Student: The target is the YhcG N-terminal domain-containing protein from Bacteroidales.

Target sequence: MEKNKIQHLNITTDKLFDDIRNIIEQGRRQAYAATNQIVLLTYWHIGRRIVEEEQHGKARAQYGTRLIKTLAEQLVPKYGATFCKRNLDYFRQFYLCFNDLERLYRLQTLRPKSGM

Starting binder sequence: DEEIREAFREFYRRFREDYERFREELERKEEQLDEVDDESEEGRERREILIFEIIQAMPDFIALFIINYIELQAELAALA

Predicted starting complex, target first:
Amino acid sequence: MEKNKIQHLNITTDKLFDDIRNIIEQGRRQAYAATNQIVLLTYWHIGRRIVEEEQHGKARAQYGTRLIKTLAEQLVPKYGATFCKRNLDYFRQFYLCFNDLERLYRLQTLRPKSGM
Amino acid sequence: DEEIREAFREFYRRFREDYERFREELERKEEQLDEVDDESEEGRERREILIFEIIQAMPDFIALFIINYIELQAELAALA
């Protein structure tokens, strides 16, 4: 077994390993970012729909509180604790804070680099 | 099979770490939110940041879980 043959094989394997590792890591980062964005937008749209319903109600404060409680009682048994009253209220607040393009740009500025 | 059991142990280890980090971050941010002065402009801006961070913690955790679950399924398929 010649030294040059072994060294050449090791260098090729190291470069191949690094290239494949980078491809794997990039794929994981992309999957993370896409999943995060889908879930975040889902929560934003839930918040939007709750706010729209509150705006159609006659007694805003009282209607809104009862509305979210009722929604959670219906959603949690079917979709899980993620849609508890506390979280639905956070979705509503999220939409209220970031409900237009300029606010969405502010959101992007405040976001740390996504993914791993 | 020991390789299969190790795959499940590693998945649950990662899930526990991610869940504990998520819970601790959420609790810390909620405590900070309770302390915000809503009557100042600086306080209102801080409230918006905290709400974003609280909201972001949930999809961050969910994304980690889904990716780890997909990787577990791929590993189990390879061991079969």
């Amino acid at each position: 077994m010649e030294k040059n043959k072994i060294q050449h094989l090791n260098i090729t394997t190291d470069k191949l390993f690094d290239d494949i590792r980078n491809i794997i890591e990039q794929g994981r980062r992309q999957a993370y970012a896409a999943t995060n964005q889908i879930v975040l937008l889902t929560y934003w749209h839930i918040g939007r729909r709750i706010v729209e319903e509150e705006q159609h109600g006659k007694a805003r404060a009282q209607y809104g509180t009862r509305l979210i409680k009722t929604l959670a009682e219906q959603l949690v048994p079917k979709y899980g604790a993620t849609f508890c009253k506390r979280n639905l209220d956070y979705f509503r607040q999220f939409y209220l804070c970031f409900n237009d393009l300029e606010r969405l740009y502010r959101l992007q500025t405040l976001r740390p680099k996504s993914g791993m | 099979d020991e390789e299969i059991r190790e795959a499940f142990r590693e998945f649950y280890r990662r899930f526990r770490e991610d869940y504990e980090r998520f819970r601790e971050e959420l609790e810390r941010k909620e405590e900070q939110l309770d302390e915000v002065d809503d009557e100042s402009e600086e306080g209102r801006e801080r409230r918006e940041i905290l709400i974003f961070e609280i909201i972001q913690a949930m999809p961050d955790f969910i994304a980690l879980f889904i990716i780890n679950y997909i990787e577990l399924q791929a590993e189990l398929a390879a061991l079969a």

Tutor: Every structure and outcome here is a prediction, with no measurement behind it.

Student: How would binding shift if the binder took on M58Q?

Tutor: It would probably strengthen. In the binder's second helix, M58 rests against the target's Y43, N87 and F91. Glutamine keeps only Y43 but hydrogen-bonds to it, which suggests that an amide suits this partly polar spot. This mutant becomes the baseline.

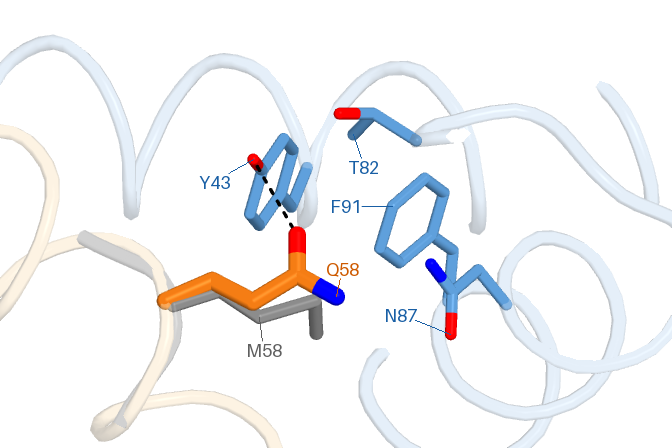
M58Q, with the old side chain in gray, the new one in orange, and target residues Y43, N87 and F91 in blue. Only one of the repeated predictions is pictured each time, with dashes for its possible hydrogen bonds; the text follows the consensus of the predictions, so the two can differ.

Student: Any binding penalty from I55L?

Tutor: Yes, a large predicted one. The binder's I55, in the second helix, nestles among the target's aromatic Y90, F91 and F94. With leucine, the binder has no reliable placement, so there are no new contacts to compare. Both side chains are hydrophobic and equal in size, so branching close to the backbone may be what matters.

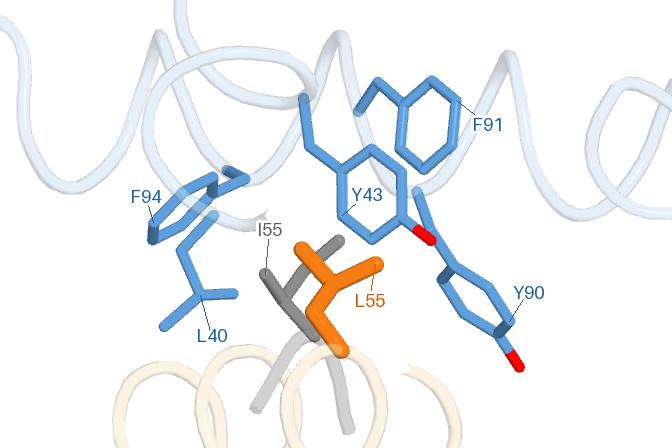
I55L beside target residues Y90, F91 and F94.

Student: Is P59V+I67V likely to strengthen binding?

Tutor: Yes, likely, and both edits join the baseline. These second-helix positions keep their target partners: N36, V39, L40 and Y43 for 59, and A31 and Y32 for 67. The target's Y43 loses its contacts with binder Q58 and meets binder I62 instead. Removing proline may make the helix more regular, but neither edit can be credited alone.

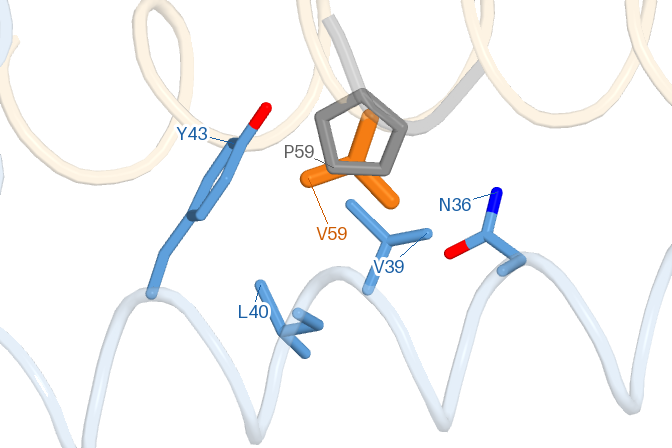
P59V among target residues N36, V39, L40 and Y43.

Student: Where does the A63F mutant land relative to the baseline?

Tutor: Far below it in predicted binding. The binder's small A63, in the second helix, fits against the target's Y32, T35 and N36. Phenylalanine reaches A31 instead of N36. Although binder Q56 gains a hydrogen bond to Y32, binder D60 loses its bond to N36, and binder I62 and I66 leave target V39 and T35. The ring probably wedges the helices apart.

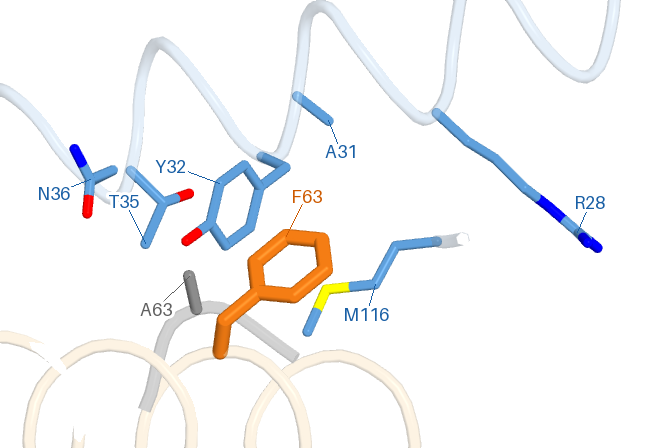
A63F with target residues A31, Y32, T35 and N36.

Student: What would E25D+E30Y do to binding?

Tutor: It would likely weaken it greatly. Both positions are in the binder's first helix, where 25 has no lasting target contact before or after. E30 forms a salt bridge with the target's R86 and hydrogen-bonds to its Y90. Tyrosine instead meets target Y32 as the binder moves, and binder I51 and I54 leave Y90. Losing the charge pair is a plausible cause, though the edits come together.

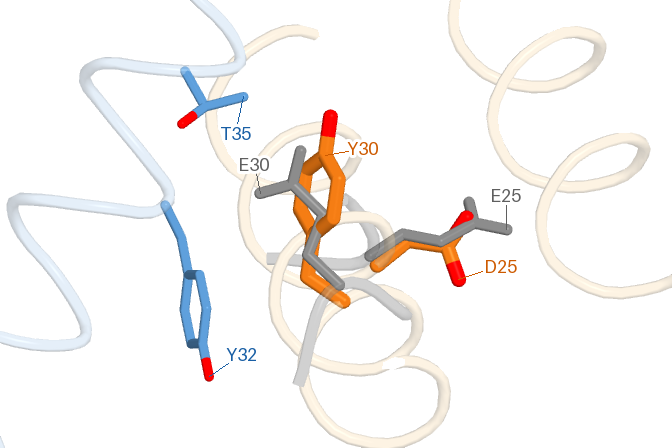
E25D+E30Y near target residues Y32 and T35, with the old binder laid onto the new pose.

Student: Does Q58Y+E71Q carry a binding penalty?

Tutor: Yes, a heavy one is predicted. The binder's Q58 now hydrogen-bonds to target N87; tyrosine keeps that bond, adds one to R86 and leans on Y90. Farther along the helix, E71Q gives up a salt bridge and only grazes the target's R28. Binder Q56 also loses its bond to target N36, and binder I62 leaves Y43. The lost charge, the added bulk or both could be responsible.

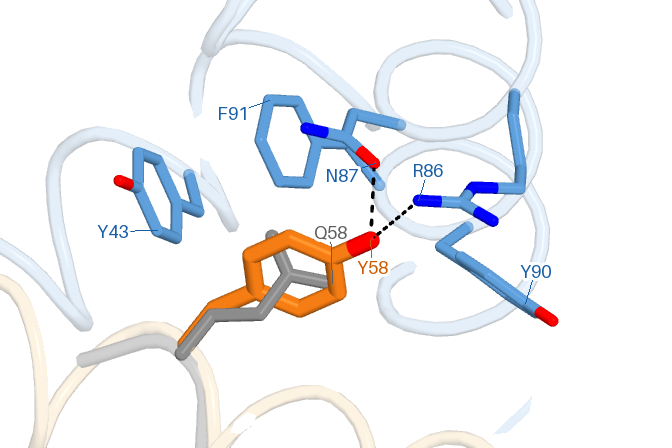
Q58Y beside target residues Y43, R86, N87 and Y90.

Student: Should we expect stronger binding from E25R+A63W?

Tutor: No, it probably weakens sharply. Binder position 25 still finds no steady partner. Tryptophan at 63 behaves like phenylalanine, touching the target's A31, Y32 and T35, while binder D60 loses its bond to N36 and binder I62 leaves V39. That repetition points to crowding at 63.

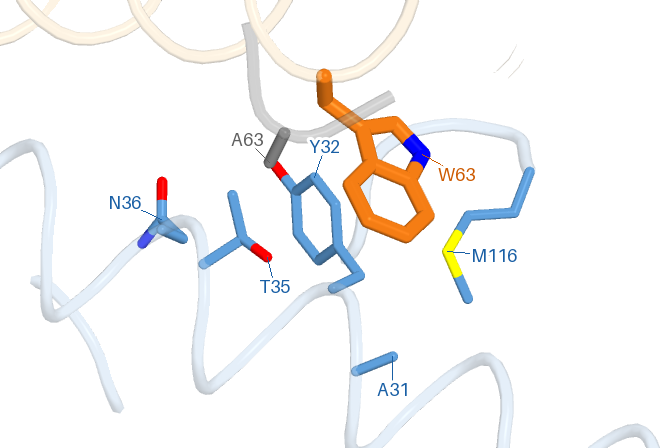
A63W with target residues A31, Y32, T35 and N36.

Student: How does D60V+A63M compare with the baseline?

Tutor: It is predicted to fall far below. The binder's D60, in the second helix, hydrogen-bonds to the target's Y32 and N36 and pairs with its positive R111. Valine can do none of that and merely brushes Y32. Methionine at 63 keeps Y32 and T35 but loses N36, and binder I62 and I66 lose contacts too. Lost polar bonds and extra bulk may both contribute.

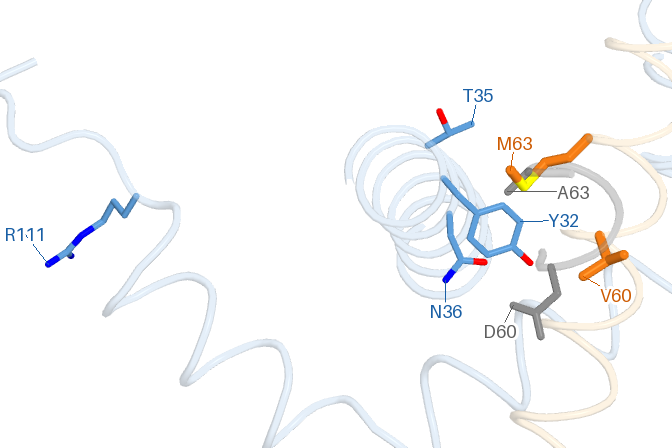
D60V+A63M near target residues Y32, T35, N36 and R111.

Student: How would binding respond to E30D+L33M?

Tutor: It would likely weaken. Aspartate at binder position 30 keeps the hydrogen bond to target Y90 but loses the salt bridge to R86, perhaps because it is one carbon shorter. Nearby in the first helix, L33M trades a faint touch on Y90 for one on target Q93. The acid's reach seems the likelier cause, but it isn't isolated here.

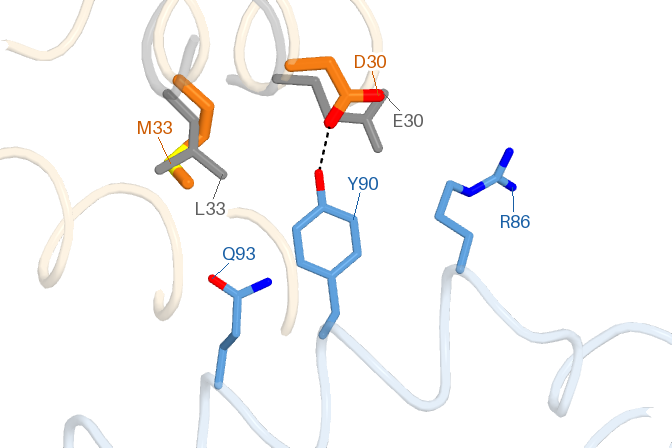
E30D+L33M beside target residues R86, Y90 and Q93.

Student: Is there a binding cost to V59G+D60N?

Tutor: Yes, a cost is predicted. Glycine strips away the binder side chain that fills the patch of target N36, V39, L40 and Y43, leaving only light contact with the first two. Asparagine at 60 keeps the bonds to target Y32 and N36 and adds S114, but loses the R111 salt bridge. The extra bond apparently cannot cover these losses.

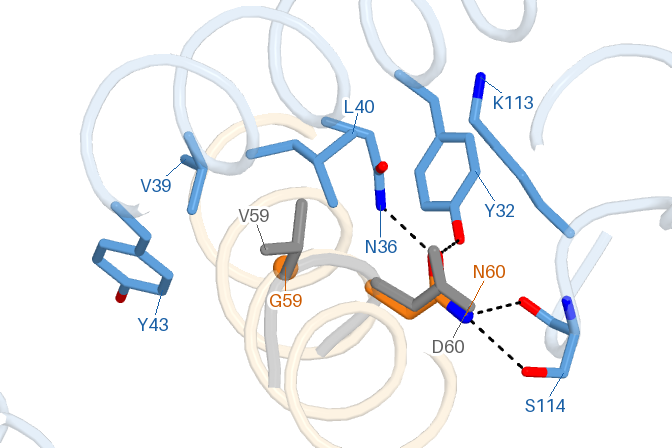
V59G+D60N among target residues Y32, N36, V39, L40, Y43 and S114.

Student: Is E30I likely to tighten binding?

Tutor: No, it probably weakens it severely. Isoleucine can supply neither the salt bridge to target R86 nor the hydrogen bond to target Y90, and no trustworthy bound arrangement emerges. This single edit supports the idea that the glutamate anchors the first helix.

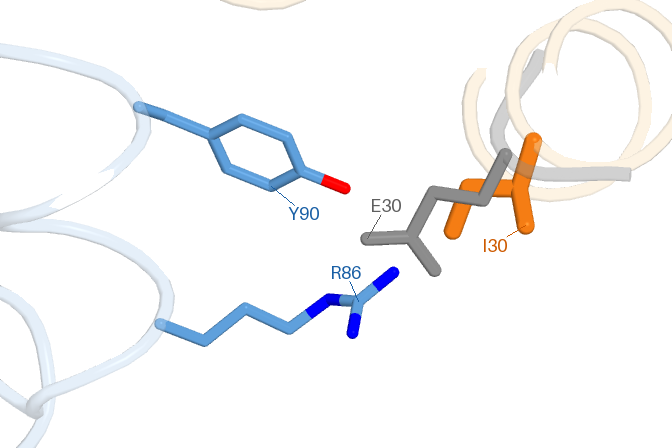
E30I near target residues R86 and Y90, with the mutant laid onto the earlier design's pose.

Student: Where does R47H+I55V stand against the baseline?

Tutor: Above it in predicted binding, so both edits are carried forward. In the binder's second helix, R47 hydrogen-bonds to target Q93, which histidine hardly reaches. Valine at 55 holds the target's Y90 and F94 but lets go of F91. These thinner contacts don't explain the gain, and either edit could supply it. Unlike leucine, valine does retain isoleucine's branching near the backbone.

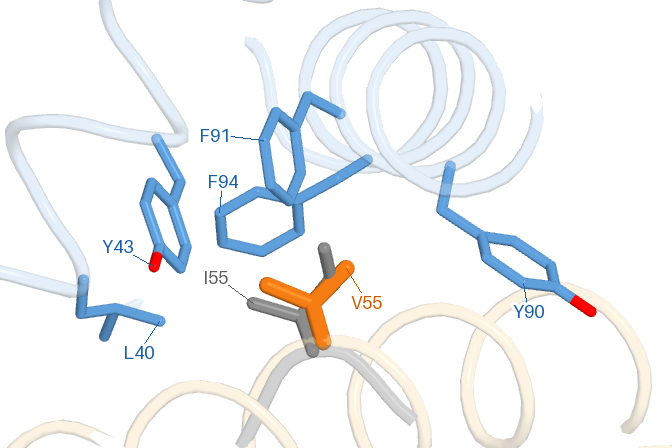
I55V beside target residues Y90, F91 and F94.

Student: How would binding change with I54M?

Tutor: It would probably weaken. Either residue at this second-helix position lies against the target's Y90, but with methionine, binder I51 loses its own contact with that ring. The stiffer isoleucine may support the neighboring packing better.

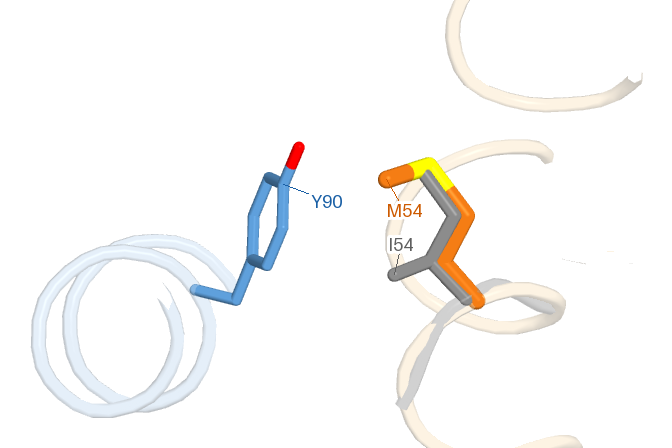
I54M next to target residue Y90.

Student: Any penalty from L33K?

Tutor: None is predicted, and no bonus either. The binder's L33 only skims target Y90. Lysine lies more fully against it, presumably through its hydrocarbon stem, while binder L64 loses touch with target M116. This peripheral position seems to tolerate a charge, but the baseline keeps leucine.

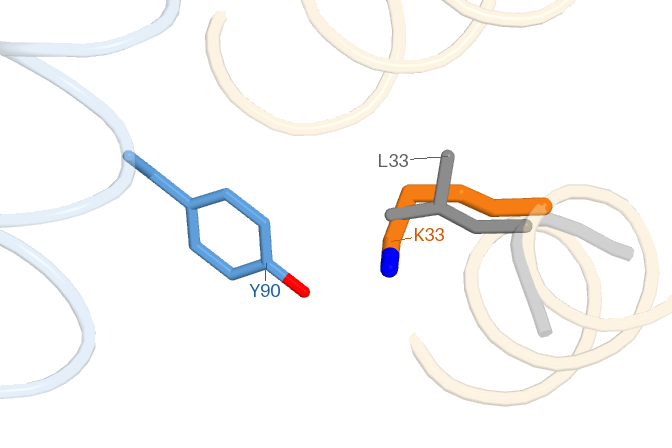
L33K next to target residue Y90.

Student: Is V59M likely to improve binding?

Tutor: No, it probably weakens it a great deal. Methionine keeps the target's V39, L40 and Y43 but loses N36, while binder I62 gains contact with Y43. Such modest changes don't account for so large a drop, though a long, flexible chain may fit this patch less well than compact valine.

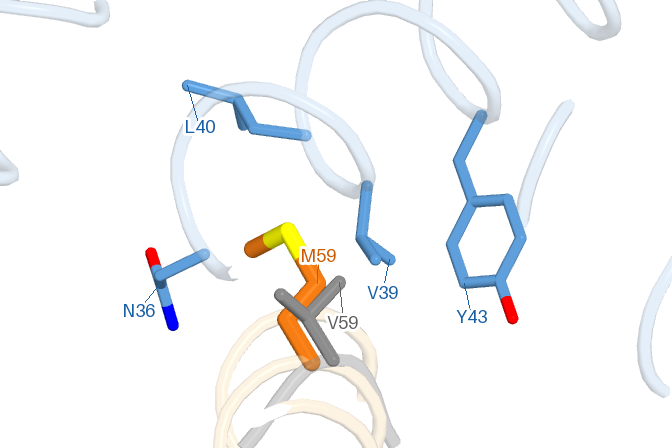
V59M among target residues N36, V39, L40 and Y43.

Student: Where does E30P+V55S land relative to the baseline?

Tutor: Far below it in the predictions, with no dependable placement on the target. Proline removes the acid that holds target R86 and Y90 and may distort the first helix. Serine puts a small polar group where valine meets the target's Y90 and F94 rings. Either could be damaging.

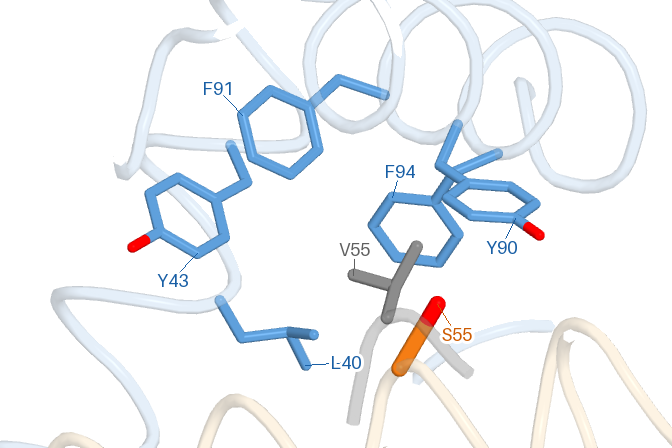
V55S near target residues Y90, F91 and F94, with the mutant laid onto the earlier design's pose.

Student: How would binding shift with Q56A+Q58L?

Tutor: It would probably stay about the same, and the baseline is unchanged. In the second helix, alanine at 56 loses the hydrogen bond to target N36 but still touches R111. Leucine at 58 swaps a hydrogen bond to target N87 for packing against Y43, N87 and F91. The added packing may offset the lost bonds.

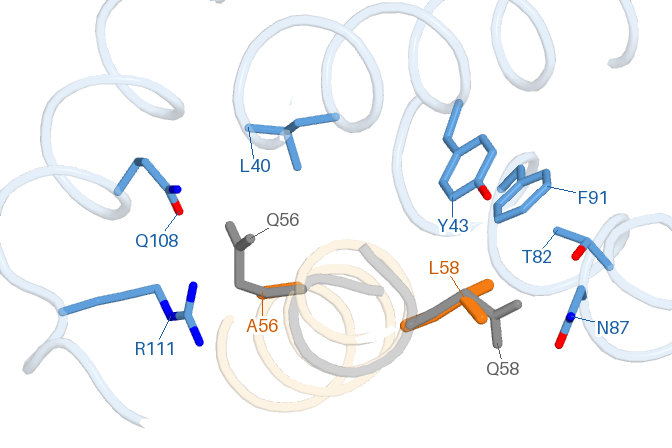
Q56A+Q58L with target residues Y43, N87, F91 and R111.

Student: Which design comes out best overall?

Tutor: The one carrying R47H+I55V+M58Q+P59V+I67V. It is predicted to bind far better than the start, with a confidently modelled interface.

Final binder sequence: DEEIREAFREFYRRFREDYERFREELERKEEQLDEVDDESEEGRERHEILIFEIVQAQVDFIALFIVNYIELQAELAALA

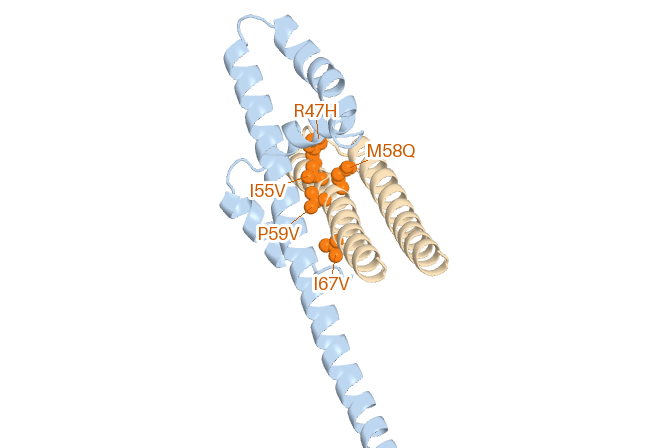
The whole final complex, with the target in pale blue, the binder in pale orange, and side chains that differ from the start as orange spheres.

Student: What does this target want from a binder?

Tutor: The predictions favor a hydrophobic helix face held by well-placed acids. The binder's I51, F52, I54 and V55 cover the target's aromatic surface around Y90, F94 and F98. Binder V59, A63 and V67 follow the target helix from A31 to Y43. Compact side chains branched near the backbone fare best at 54, 55 and 59, and alanine does at 63.

Among the binder's acids, the predictions favor glutamate at 30, reaching target R86 and Y90, and aspartate at 60, linking target Y32, N36 and R111. Binder E48 and E71 pair with target R103 and R28. The case for E30 is firmest, since 60 and 71 change only alongside other edits and 48 is never varied. At binder position 58, glutamine is favored over methionine, with leucine holding level when paired with Q56A.

The predictions argue against bulk at 63, methionine at 54 or 59, leucine at 55, and shortening or removing the acid at 30. Side-chain shape and reach appear to matter more here than simply adding contacts.